# Editing a nanobody against a bacterial response regulator receiver protein

Target, a bacterial response regulator receiver protein: MSRLLVVDDEANIRLLYSEELSDEGYSVETAATIAEAVEKLEQQAFDLAVLDIKLKNESGIELLQKIVKERHDMPVILCSAFSCYKDDFSAWLADSYVVKSGDMTELKEEIKRVLAKKAQRRAAGM

Starting nanobody, numbered sequentially along the chain: QVQLVESGGGLVQAGGSLRLSCAASGSSVDRYYMGWYRQAPGKQRELVAAISRYGFTNYADSVKGRFTLSRDNAKNTVYLQMNSLKPEDTAVYYCNVFDENDYWGQGTQVTVSS

Predicted starting complex, target first:
Amino acid sequence: MSRLLVVDDEANIRLLYSEELSDEGYSVETAATIAEAVEKLEQQAFDLAVLDIKLKNESGIELLQKIVKERHDMPVILCSAFSCYKDDFSAWLADSYVVKSGDMTELKEEIKRVLAKKAQRRAAGM
Amino acid sequence: QVQLVESGGGLVQAGGSLRLSCAASGSSVDRYYMGWYRQAPGKQRELVAAISRYGFTNYADSVKGRFTLSRDNAKNTVYLQMNSLKPEDTAVYYCNVFDENDYWGQGTQVTVSS
Repeated sequence: MSRLLVVDDEANIRLLYSEELSDEGYSVETAATIAEAVEKLEQQAFDLAVLDIKLKNESGIELLQKIVKERHDMPVILCSAFSCYKDDFSAWLADSYVVKSGDMTELKEEIKRVLAKKAQRRAAGM
Repeated sequence: QVQLVESGGGLVQAGGSLRLSCAASGSSVDRYYMGWYRQAPGKQRELVAAISRYGFTNYADSVKGRFTLSRDNAKNTVYLQMNSLKPEDTAVYYCNVFDENDYWGQGTQVTVSS
């Protein structure tokens, strides 16, 4: 069972994503802030993180940069209500970028695709 | 600490192709987020293509569909295949890793003539 971390400052979004992704067969943990997300990353391993770019008083790109610099073995999908961040070079550090919509199909497909790539990298050894 | 050396630049006519190489030593390329940057005279250095540690790629709009970034872990090398080259692609090209210090090598010159 793949273990996901979802970081979003909106409680309704955390609940929705936790329920929808748990229904897909994932184990889901959530965090409302960068500090909470960092604490969870230090306590346990995750297979993938979904990060909202715009957090209340913070930026998910800041957390993304920290994950990359510390070389956590974990891919990251950025999720944002806005498409304009796709051309922000700091956002290119992520393994995928999904624009939020009422339909979670794209996010679910990207999680599956990114996890498959991670599994292929582990198996290939080449 | 990873060390990177760019190569493969040259003079080519518009519409032509070049393949740039970024050879790494001291560490494995797949442990880093890596990017290709370019700098034309009098302009700031810009990121044009990047590859994540898991092999996902992103491209600037100006090069999408023409440039392809790939990684060969056995050779510890990242490549930038540049097709359908335009005079606007003329620049010195550099590879670097995200958030290493501000050290930049000499790069490799790409010149596209009309």

All structures here were predicted, and all outcomes were computed from them rather than measured.

## Tyrosine 54 to serine

Changing tyrosine 54 to serine in CDR2 ranked worse than the parent sequence, the best design so far, which at this point was the starting nanobody. Tyr54 had hydrogen-bonded to the target's Asp73 and rested against Pro75, Lys118 and Arg121. The variant could not be placed reliably on the target, perhaps because serine keeps a hydroxyl but gives up the ring's broad surface.

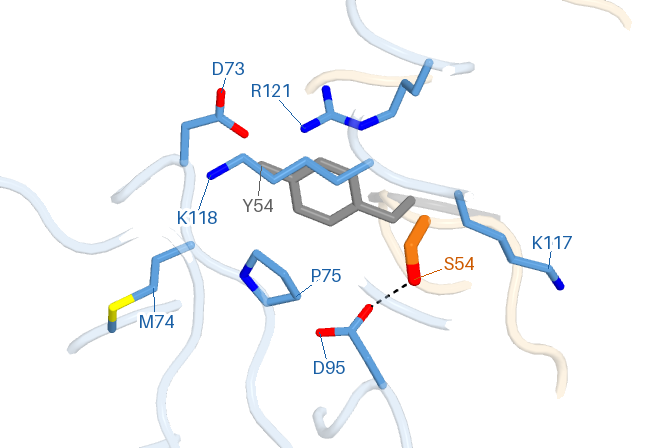
Tyrosine 54 to serine near the target's Asp73, Pro75, Lys118 and Arg121, with the old side chain gray, the new one orange and target residues blue. Dashes in these pictures mark polar contacts in a single prediction; only those that persist from model to model count as bonds in the text.

## Serine 52 to arginine and phenylalanine 56 to leucine

With serine 52 changed to arginine and phenylalanine 56 to leucine, the variant underperformed in silico. In the parent's CDR2, Ser52 hydrogen-bonded to the target's Asp95, while Phe56 lay against Asp95, Arg113, Val114 and Lys117. No dependable binding arrangement emerged. Arginine may have been too bulky despite its complementary charge, but either edit could have been responsible.

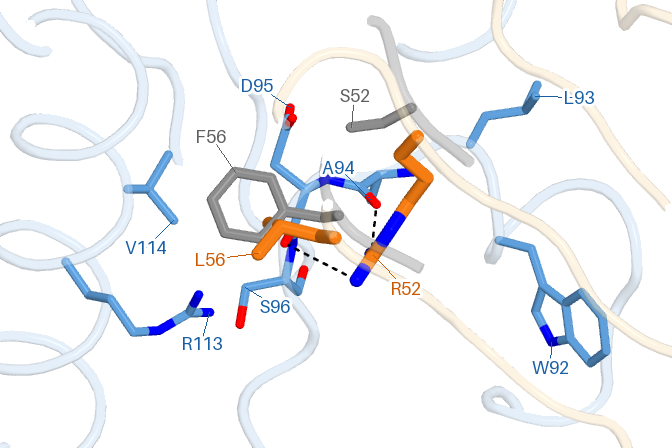
Serine 52 to arginine and phenylalanine 56 to leucine, near the target's Trp92, Asp95, Arg113 and Val114.

## Tyrosine 33 to methionine

The CDR1 edit of tyrosine 33 to methionine was inferior by the score. Tyr33 had leaned on the target's hydrophobic Trp92 and Leu93, and with methionine the position of the nanobody became uncertain. A flexible chain may suit this patch less well than a ring does.

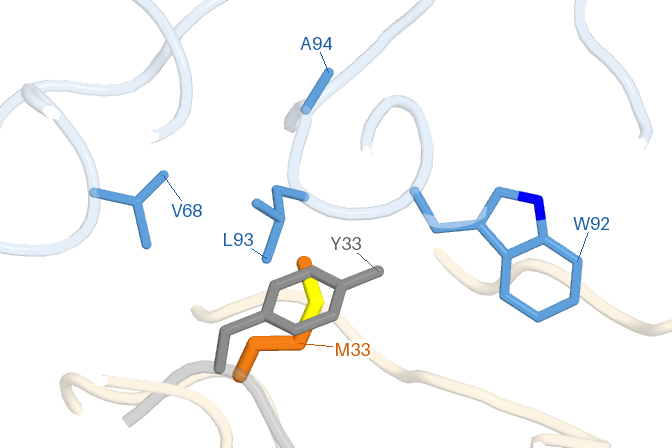
Tyrosine 33 to methionine beside the target's Trp92 and Leu93.

## Asparagine 58 to glutamate

Replacing asparagine 58 with glutamate in CDR2 also ranked worse. Asn58 had sat against the target's Trp92, whereas the variant yielded no trustworthy complex. A negative charge is costly to shield from water beside a large aromatic group, which may have contributed.

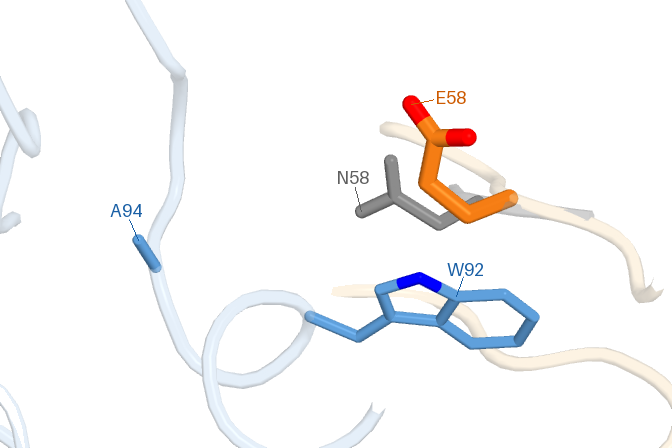
Asparagine 58 to glutamate near the target's Trp92 and Ala94.

## Tyrosine 54 to glutamine and asparagine 58 to isoleucine

The modelled interface deteriorated when tyrosine 54 to glutamine was combined with asparagine 58 to isoleucine. These edits removed the ring beside the target's Pro75, Lys118 and Arg121 and the amide beside Trp92. With no reliable placement to inspect, and both edits made together, the effect of isoleucine itself remained unknown.

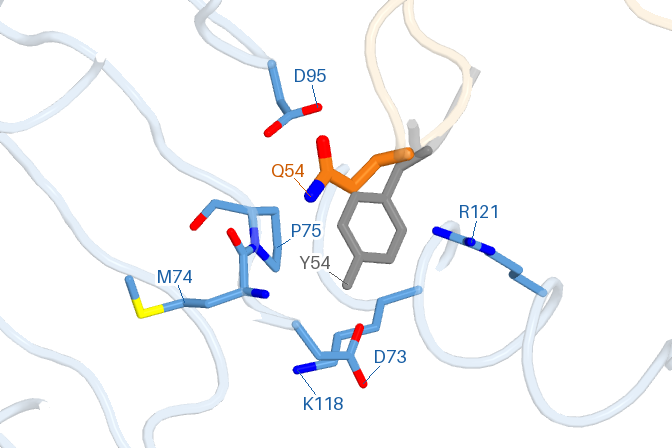
Tyrosine 54 to glutamine, with the variant laid onto the earlier design's pose, near the target's Asp73, Pro75, Lys118 and Arg121.

## Aspartate 99 to valine

Changing aspartate 99 to valine in CDR3 underperformed and left the predicted arrangement uncertain. Asp99 had made no consistent contact with the target, so the contacts did not explain the result. An indirect effect on the loop was possible, since the neighboring Phe98 touched the target's Val68, Lys69 and Leu93.

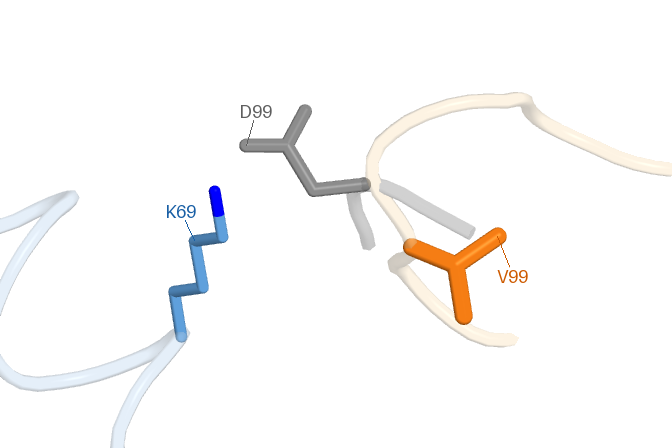
Aspartate 99 to valine, shown with the target's Lys69.

## Tyrosine 33 to phenylalanine and serine 52 to glycine

Together, tyrosine 33 to phenylalanine and serine 52 to glycine outperformed the starting design in silico, and this variant became the parent sequence. Phe33 kept the contacts with the target's Trp92 and Leu93. Gly52 only grazed the target's Asp95, giving up serine's hydrogen bond, but the nanobody's Arg53 now formed a salt bridge with that aspartate and reached Val68. The nanobody's Asp30 also settled against the target's Arg121, while Phe56 lost touch with Arg113.

Removing the serine side chain may have opened Asp95 to Arg53, and removing tyrosine's hydroxyl may have suited the hydrophobic patch. Neither edit was tested alone, so the gain belonged to the pair.

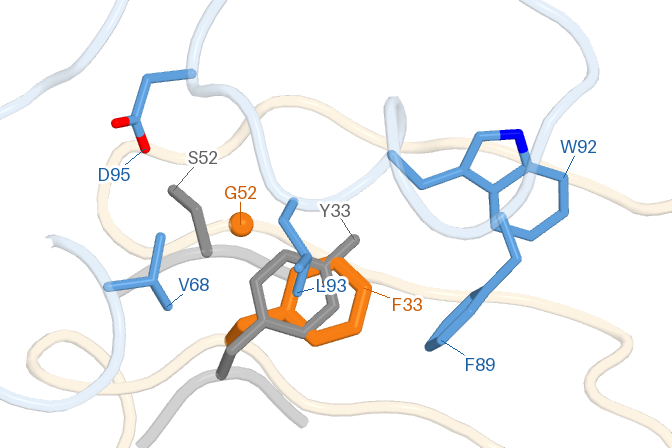
Tyrosine 33 to phenylalanine and serine 52 to glycine, near the target's Trp92, Leu93 and Asp95.

## Tyrosine 54 to phenylalanine

The modelled interface improved with tyrosine 54 to phenylalanine, and the edit was carried forward. In the current parent, Tyr54 had hydrogen-bonded to the target's Arg121 and the backbone of His72. Phe54 gave up those bonds and a contact with Lys117, stayed against Pro75, Asp95, Lys118 and Arg121, and added Asp73 and Met74.

Elsewhere, the nanobody's Arg31 met the target's His72, its Phe98 met Gln65, and its Asp61 no longer lay close to the like-charged Asp87. The site appeared to value a well-seated ring above hydrogen bonds, plausibly because proline and the long stems of lysine and arginine offer nonpolar surface.

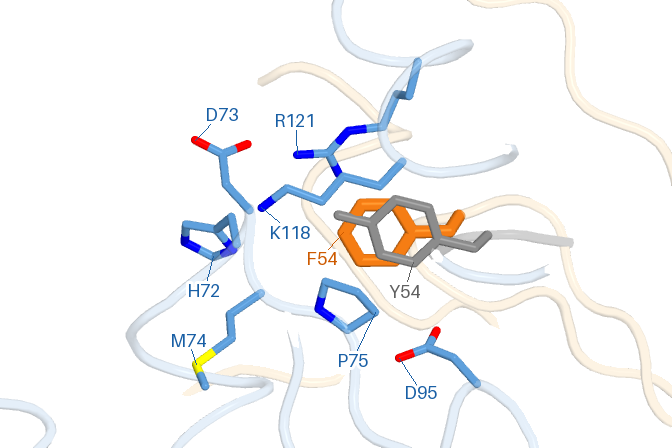
Tyrosine 54 to phenylalanine among the target's Asp73, Met74, Pro75, Asp95, Lys118 and Arg121.

## Phenylalanine 54 to leucine and phenylalanine 56 to tyrosine

Pairing phenylalanine 54 to leucine with phenylalanine 56 to tyrosine ranked far worse. Leu54 held on to the target's Pro75, Asp95 and Arg121 and touched Lys117, but lost Asp73, Met74 and Lys118. Tyr56 retained only Asp95, losing Arg113, Val114 and Lys117. Leucine may have filled its site incompletely, although the damage could not be assigned to one edit.

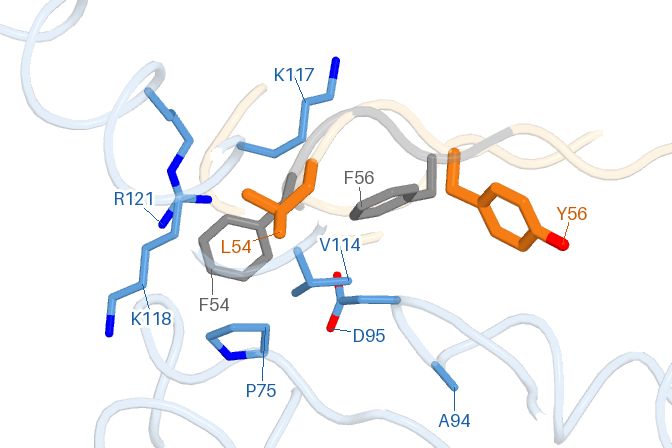
Phenylalanine 54 to leucine and phenylalanine 56 to tyrosine, near the target's Pro75, Asp95, Val114, Lys117 and Arg121.

## Arginine 53 to lysine

Although it preserved the charge, arginine 53 to lysine in CDR2 was far inferior by the score. Arg53 had bridged to the target's Asp95, hydrogen-bonded to the backbone of Arg71 and Met74, and touched Val68. Lys53 kept the bond to Arg71 and its own backbone bond to Arg121, and touched His72, but lost the rest. The nanobody's Phe54 also parted from Asp95. Arginine's flat guanidinium group can donate hydrogen bonds in several directions, an arrangement that lysine's single amino group probably could not reproduce.

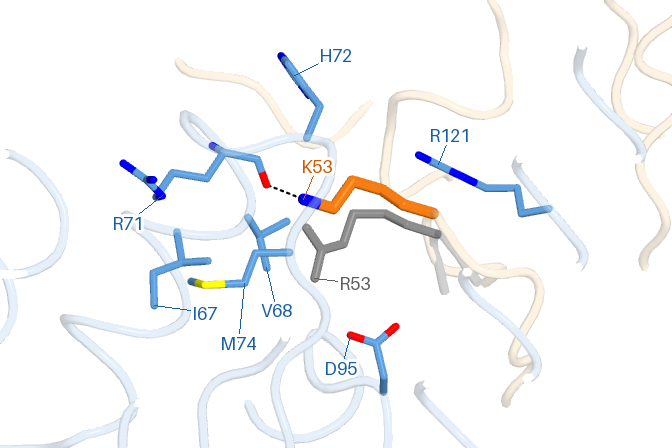
Arginine 53 to lysine near the target's Val68, Arg71, His72, Met74 and Asp95.

## Phenylalanine 33 to proline

Changing phenylalanine 33 to proline left the ranking about level, and the parent sequence was retained. Pro33 kept the target's Leu93 and exchanged Trp92 for Val68, while the nanobody's Phe98 lost Gln65, Val68 and Lys69. The contacts did not show why these losses cost so little. An aromatic group was apparently not essential at position 33 in this parent.

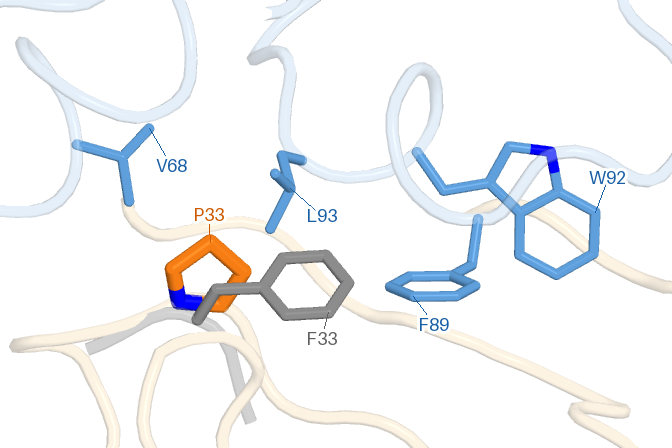
Phenylalanine 33 to proline near the target's Val68, Trp92 and Leu93.

## Phenylalanine 56 to methionine

The variant carrying phenylalanine 56 to methionine ranked better and became the new parent sequence. Phe56 had stretched from the target's Asp95 to Arg113, Val114 and Lys117, whereas Met56 lay against Asp95 and Ser96. The nanobody's Arg53 also lost its backbone hydrogen bond to the target's Arg121. An unbranched, flexible side chain may have fitted more comfortably here, but the contacts alone did not account for the gain.

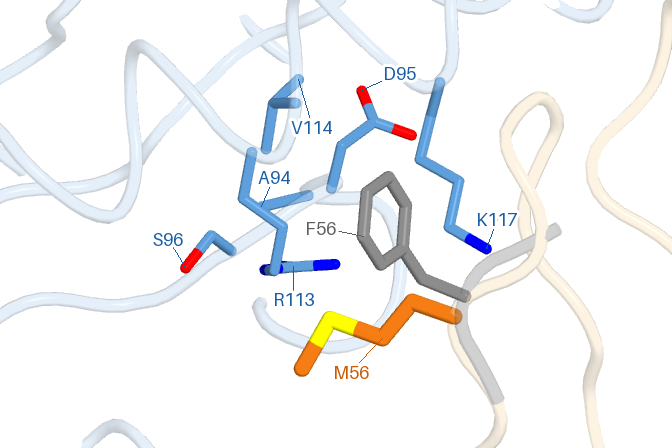
Phenylalanine 56 to methionine near the target's Asp95, Ser96, Arg113, Val114 and Lys117.

## Phenylalanine 54 to glutamine

The modelled interface deteriorated sharply with phenylalanine 54 to glutamine. Phe54 had nestled among the target's Asp73, Met74, Pro75, Asp95, Lys117, Lys118 and Arg121, and the variant had no convincing placement. Made alone this time, the edit suggested that a polar amide could not replace the ring, despite the charged surroundings.

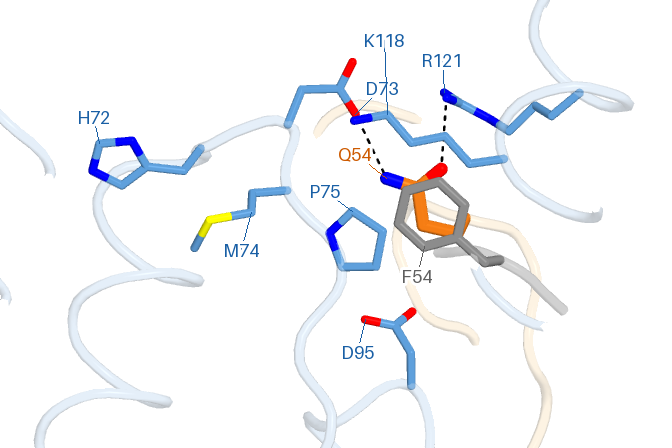
Phenylalanine 54 to glutamine among the target's Asp73, Met74, Pro75, Lys118 and Arg121.

## Aspartate 30 to glutamate

Lengthening aspartate 30 to glutamate in CDR1 underperformed in silico. Both residues rested against the target's Arg121 and hydrogen-bonded to it through the backbone, and the nanobody's Arg53 even regained its backbone bond to that arginine. The contacts thus offered no explanation, though the longer side chain may have added flexibility without finding a new partner.

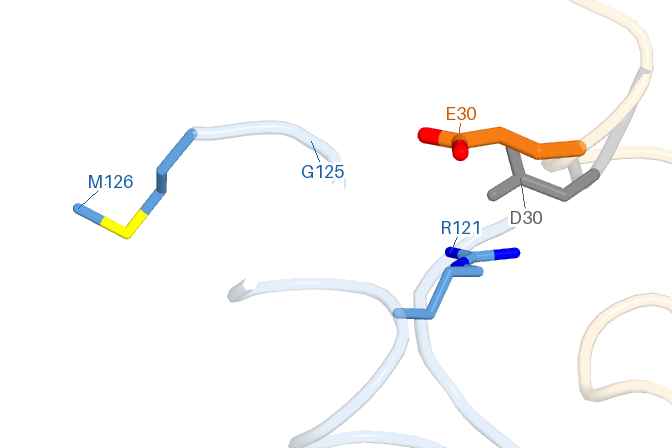
Aspartate 30 to glutamate near the target's Arg121, Gly125 and Met126.

## Phenylalanine 54 to tryptophan

Enlarging phenylalanine 54 to tryptophan ranked far worse. Trp54 touched the same target residues as phenylalanine and added a backbone hydrogen bond with Lys117. The nanobody's Arg53 recovered its backbone bond to the target's Arg121, while Asp30 no longer rested against that residue. These modest shifts hardly explained so large a drop, but the double ring may have been too big to seat comfortably.

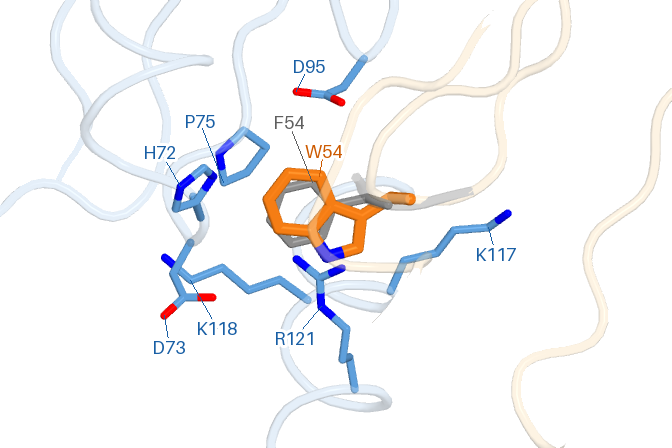
Phenylalanine 54 to tryptophan among the target's Asp73, Pro75, Lys117, Lys118 and Arg121.

## Phenylalanine 33 to tryptophan and tyrosine 59 to serine

Combining phenylalanine 33 to tryptophan with tyrosine 59 to serine was inferior by the score. In this parent, Phe33 lay against the target's Phe89, Trp92 and Leu93. Trp33 kept only Leu93 as a packing partner and hydrogen-bonded to the backbone of Trp92. Position 59, in CDR2, merely brushed Trp92 before and after.

The nanobody's Asp30 lost its hold on the target's Arg121, which Arg31 and the backbone of Arg53 now contacted. Arg31 also traded its backbone bond with the target's His72 for a salt bridge with Asp73. The bulkier ring may have displaced CDR1, though the edit at position 59 could also have contributed.

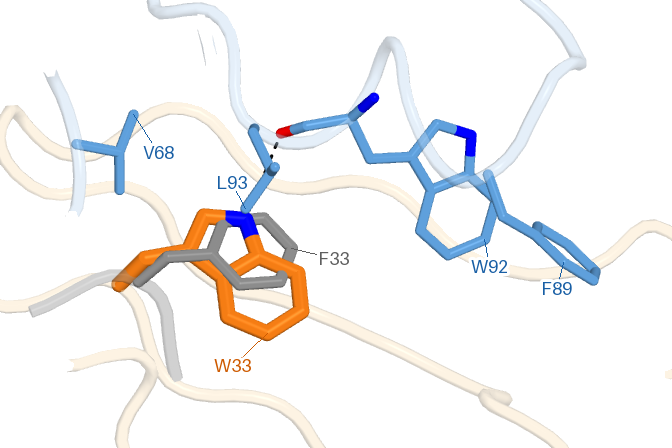
Phenylalanine 33 to tryptophan near the target's Phe89, Trp92 and Leu93.

## Arginine 53 to alanine

Trimming arginine 53 to alanine underperformed by a wide margin. The salt bridge with the target's Asp95, the bonds to the backbone of Arg71 and Met74, and the Val68 contact all vanished, and Ala53 made only a backbone bond to Arg121. The nanobody's Phe54 lost Asp95, its Arg31 lost the bond to His72, and its own framework Arg71 came near the target's like-charged Arg121. Taken with the lysine result, this suggested that Arg53 anchored the surrounding interface.

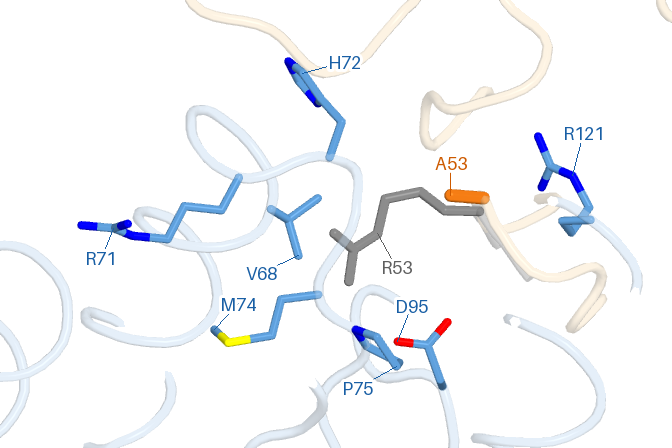
Arginine 53 to alanine near the target's Val68, Arg71, Met74, Asp95 and Arg121.

## Arginine 31 to serine

Changing arginine 31 to serine in CDR1 made no real difference to the ranking, and the edit was not kept. Both residues touched the target's His72 and hydrogen-bonded to it through the backbone. Such a bond does not require a particular side chain, which probably explained the tolerance.

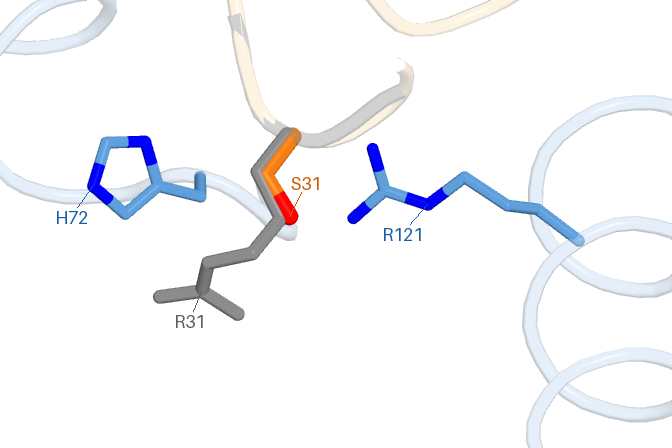
Arginine 31 to serine near the target's His72 and Arg121.

## The final design and what the target wants

The best design carried tyrosine 33 to phenylalanine, serine 52 to glycine, tyrosine 54 to phenylalanine and phenylalanine 56 to methionine. It ranked far better than the starting nanobody, and its interface was predicted with confidence.

Final sequence: QVQLVESGGGLVQAGGSLRLSCAASGSSVDRYFMGWYRQAPGKQRELVAAIGRFGMTNYADSVKGRFTLSRDNAKNTVYLQMNSLKPEDTAVYYCNVFDENDYWGQGTQVTVSS

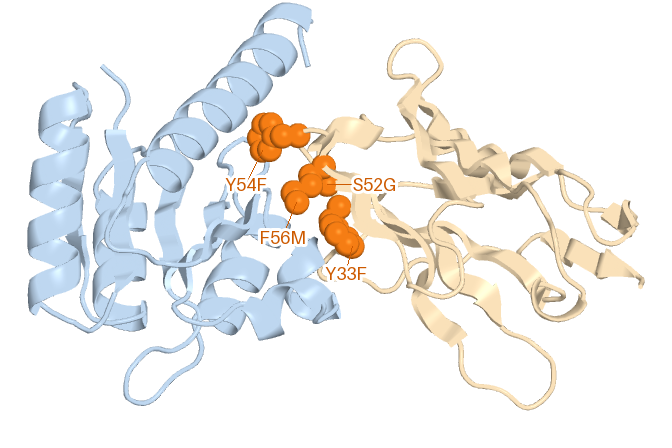
The whole final complex, with the target pale blue, the nanobody pale orange and the side chains that differ from the start as orange spheres.

The predictions favored an interface centered on the nanobody's positions 53 and 54. Position 53 called for arginine, linking the target's Asp95 to the backbone of Arg71 and Met74. Position 54 did best with phenylalanine, a plain ring seated among the target's Pro75, Lys118 and Arg121. Nearby, the preferred residues were methionine at 56, against the target's Asp95 and Ser96, and glycine at 52, which was tested only alongside Phe33.

The target's hydrophobic Phe89, Trp92 and Leu93 formed another patch, covered by the nanobody's Phe33, Leu47, Ala50 and Asn58, with Phe98 extending toward Val68 and Lys69. A nonpolar ring of modest size seemed to suit position 33, where proline was also tolerated. Position 31 accepted serine as readily as arginine.

The predictions argued against lysine or alanine at 53, polar replacements or tryptophan at 54, methionine at 33, glutamate at 30 or 58, and valine at 99. Overall, they favored side chains of well-matched size and shape over added bulk or hydrogen bonds.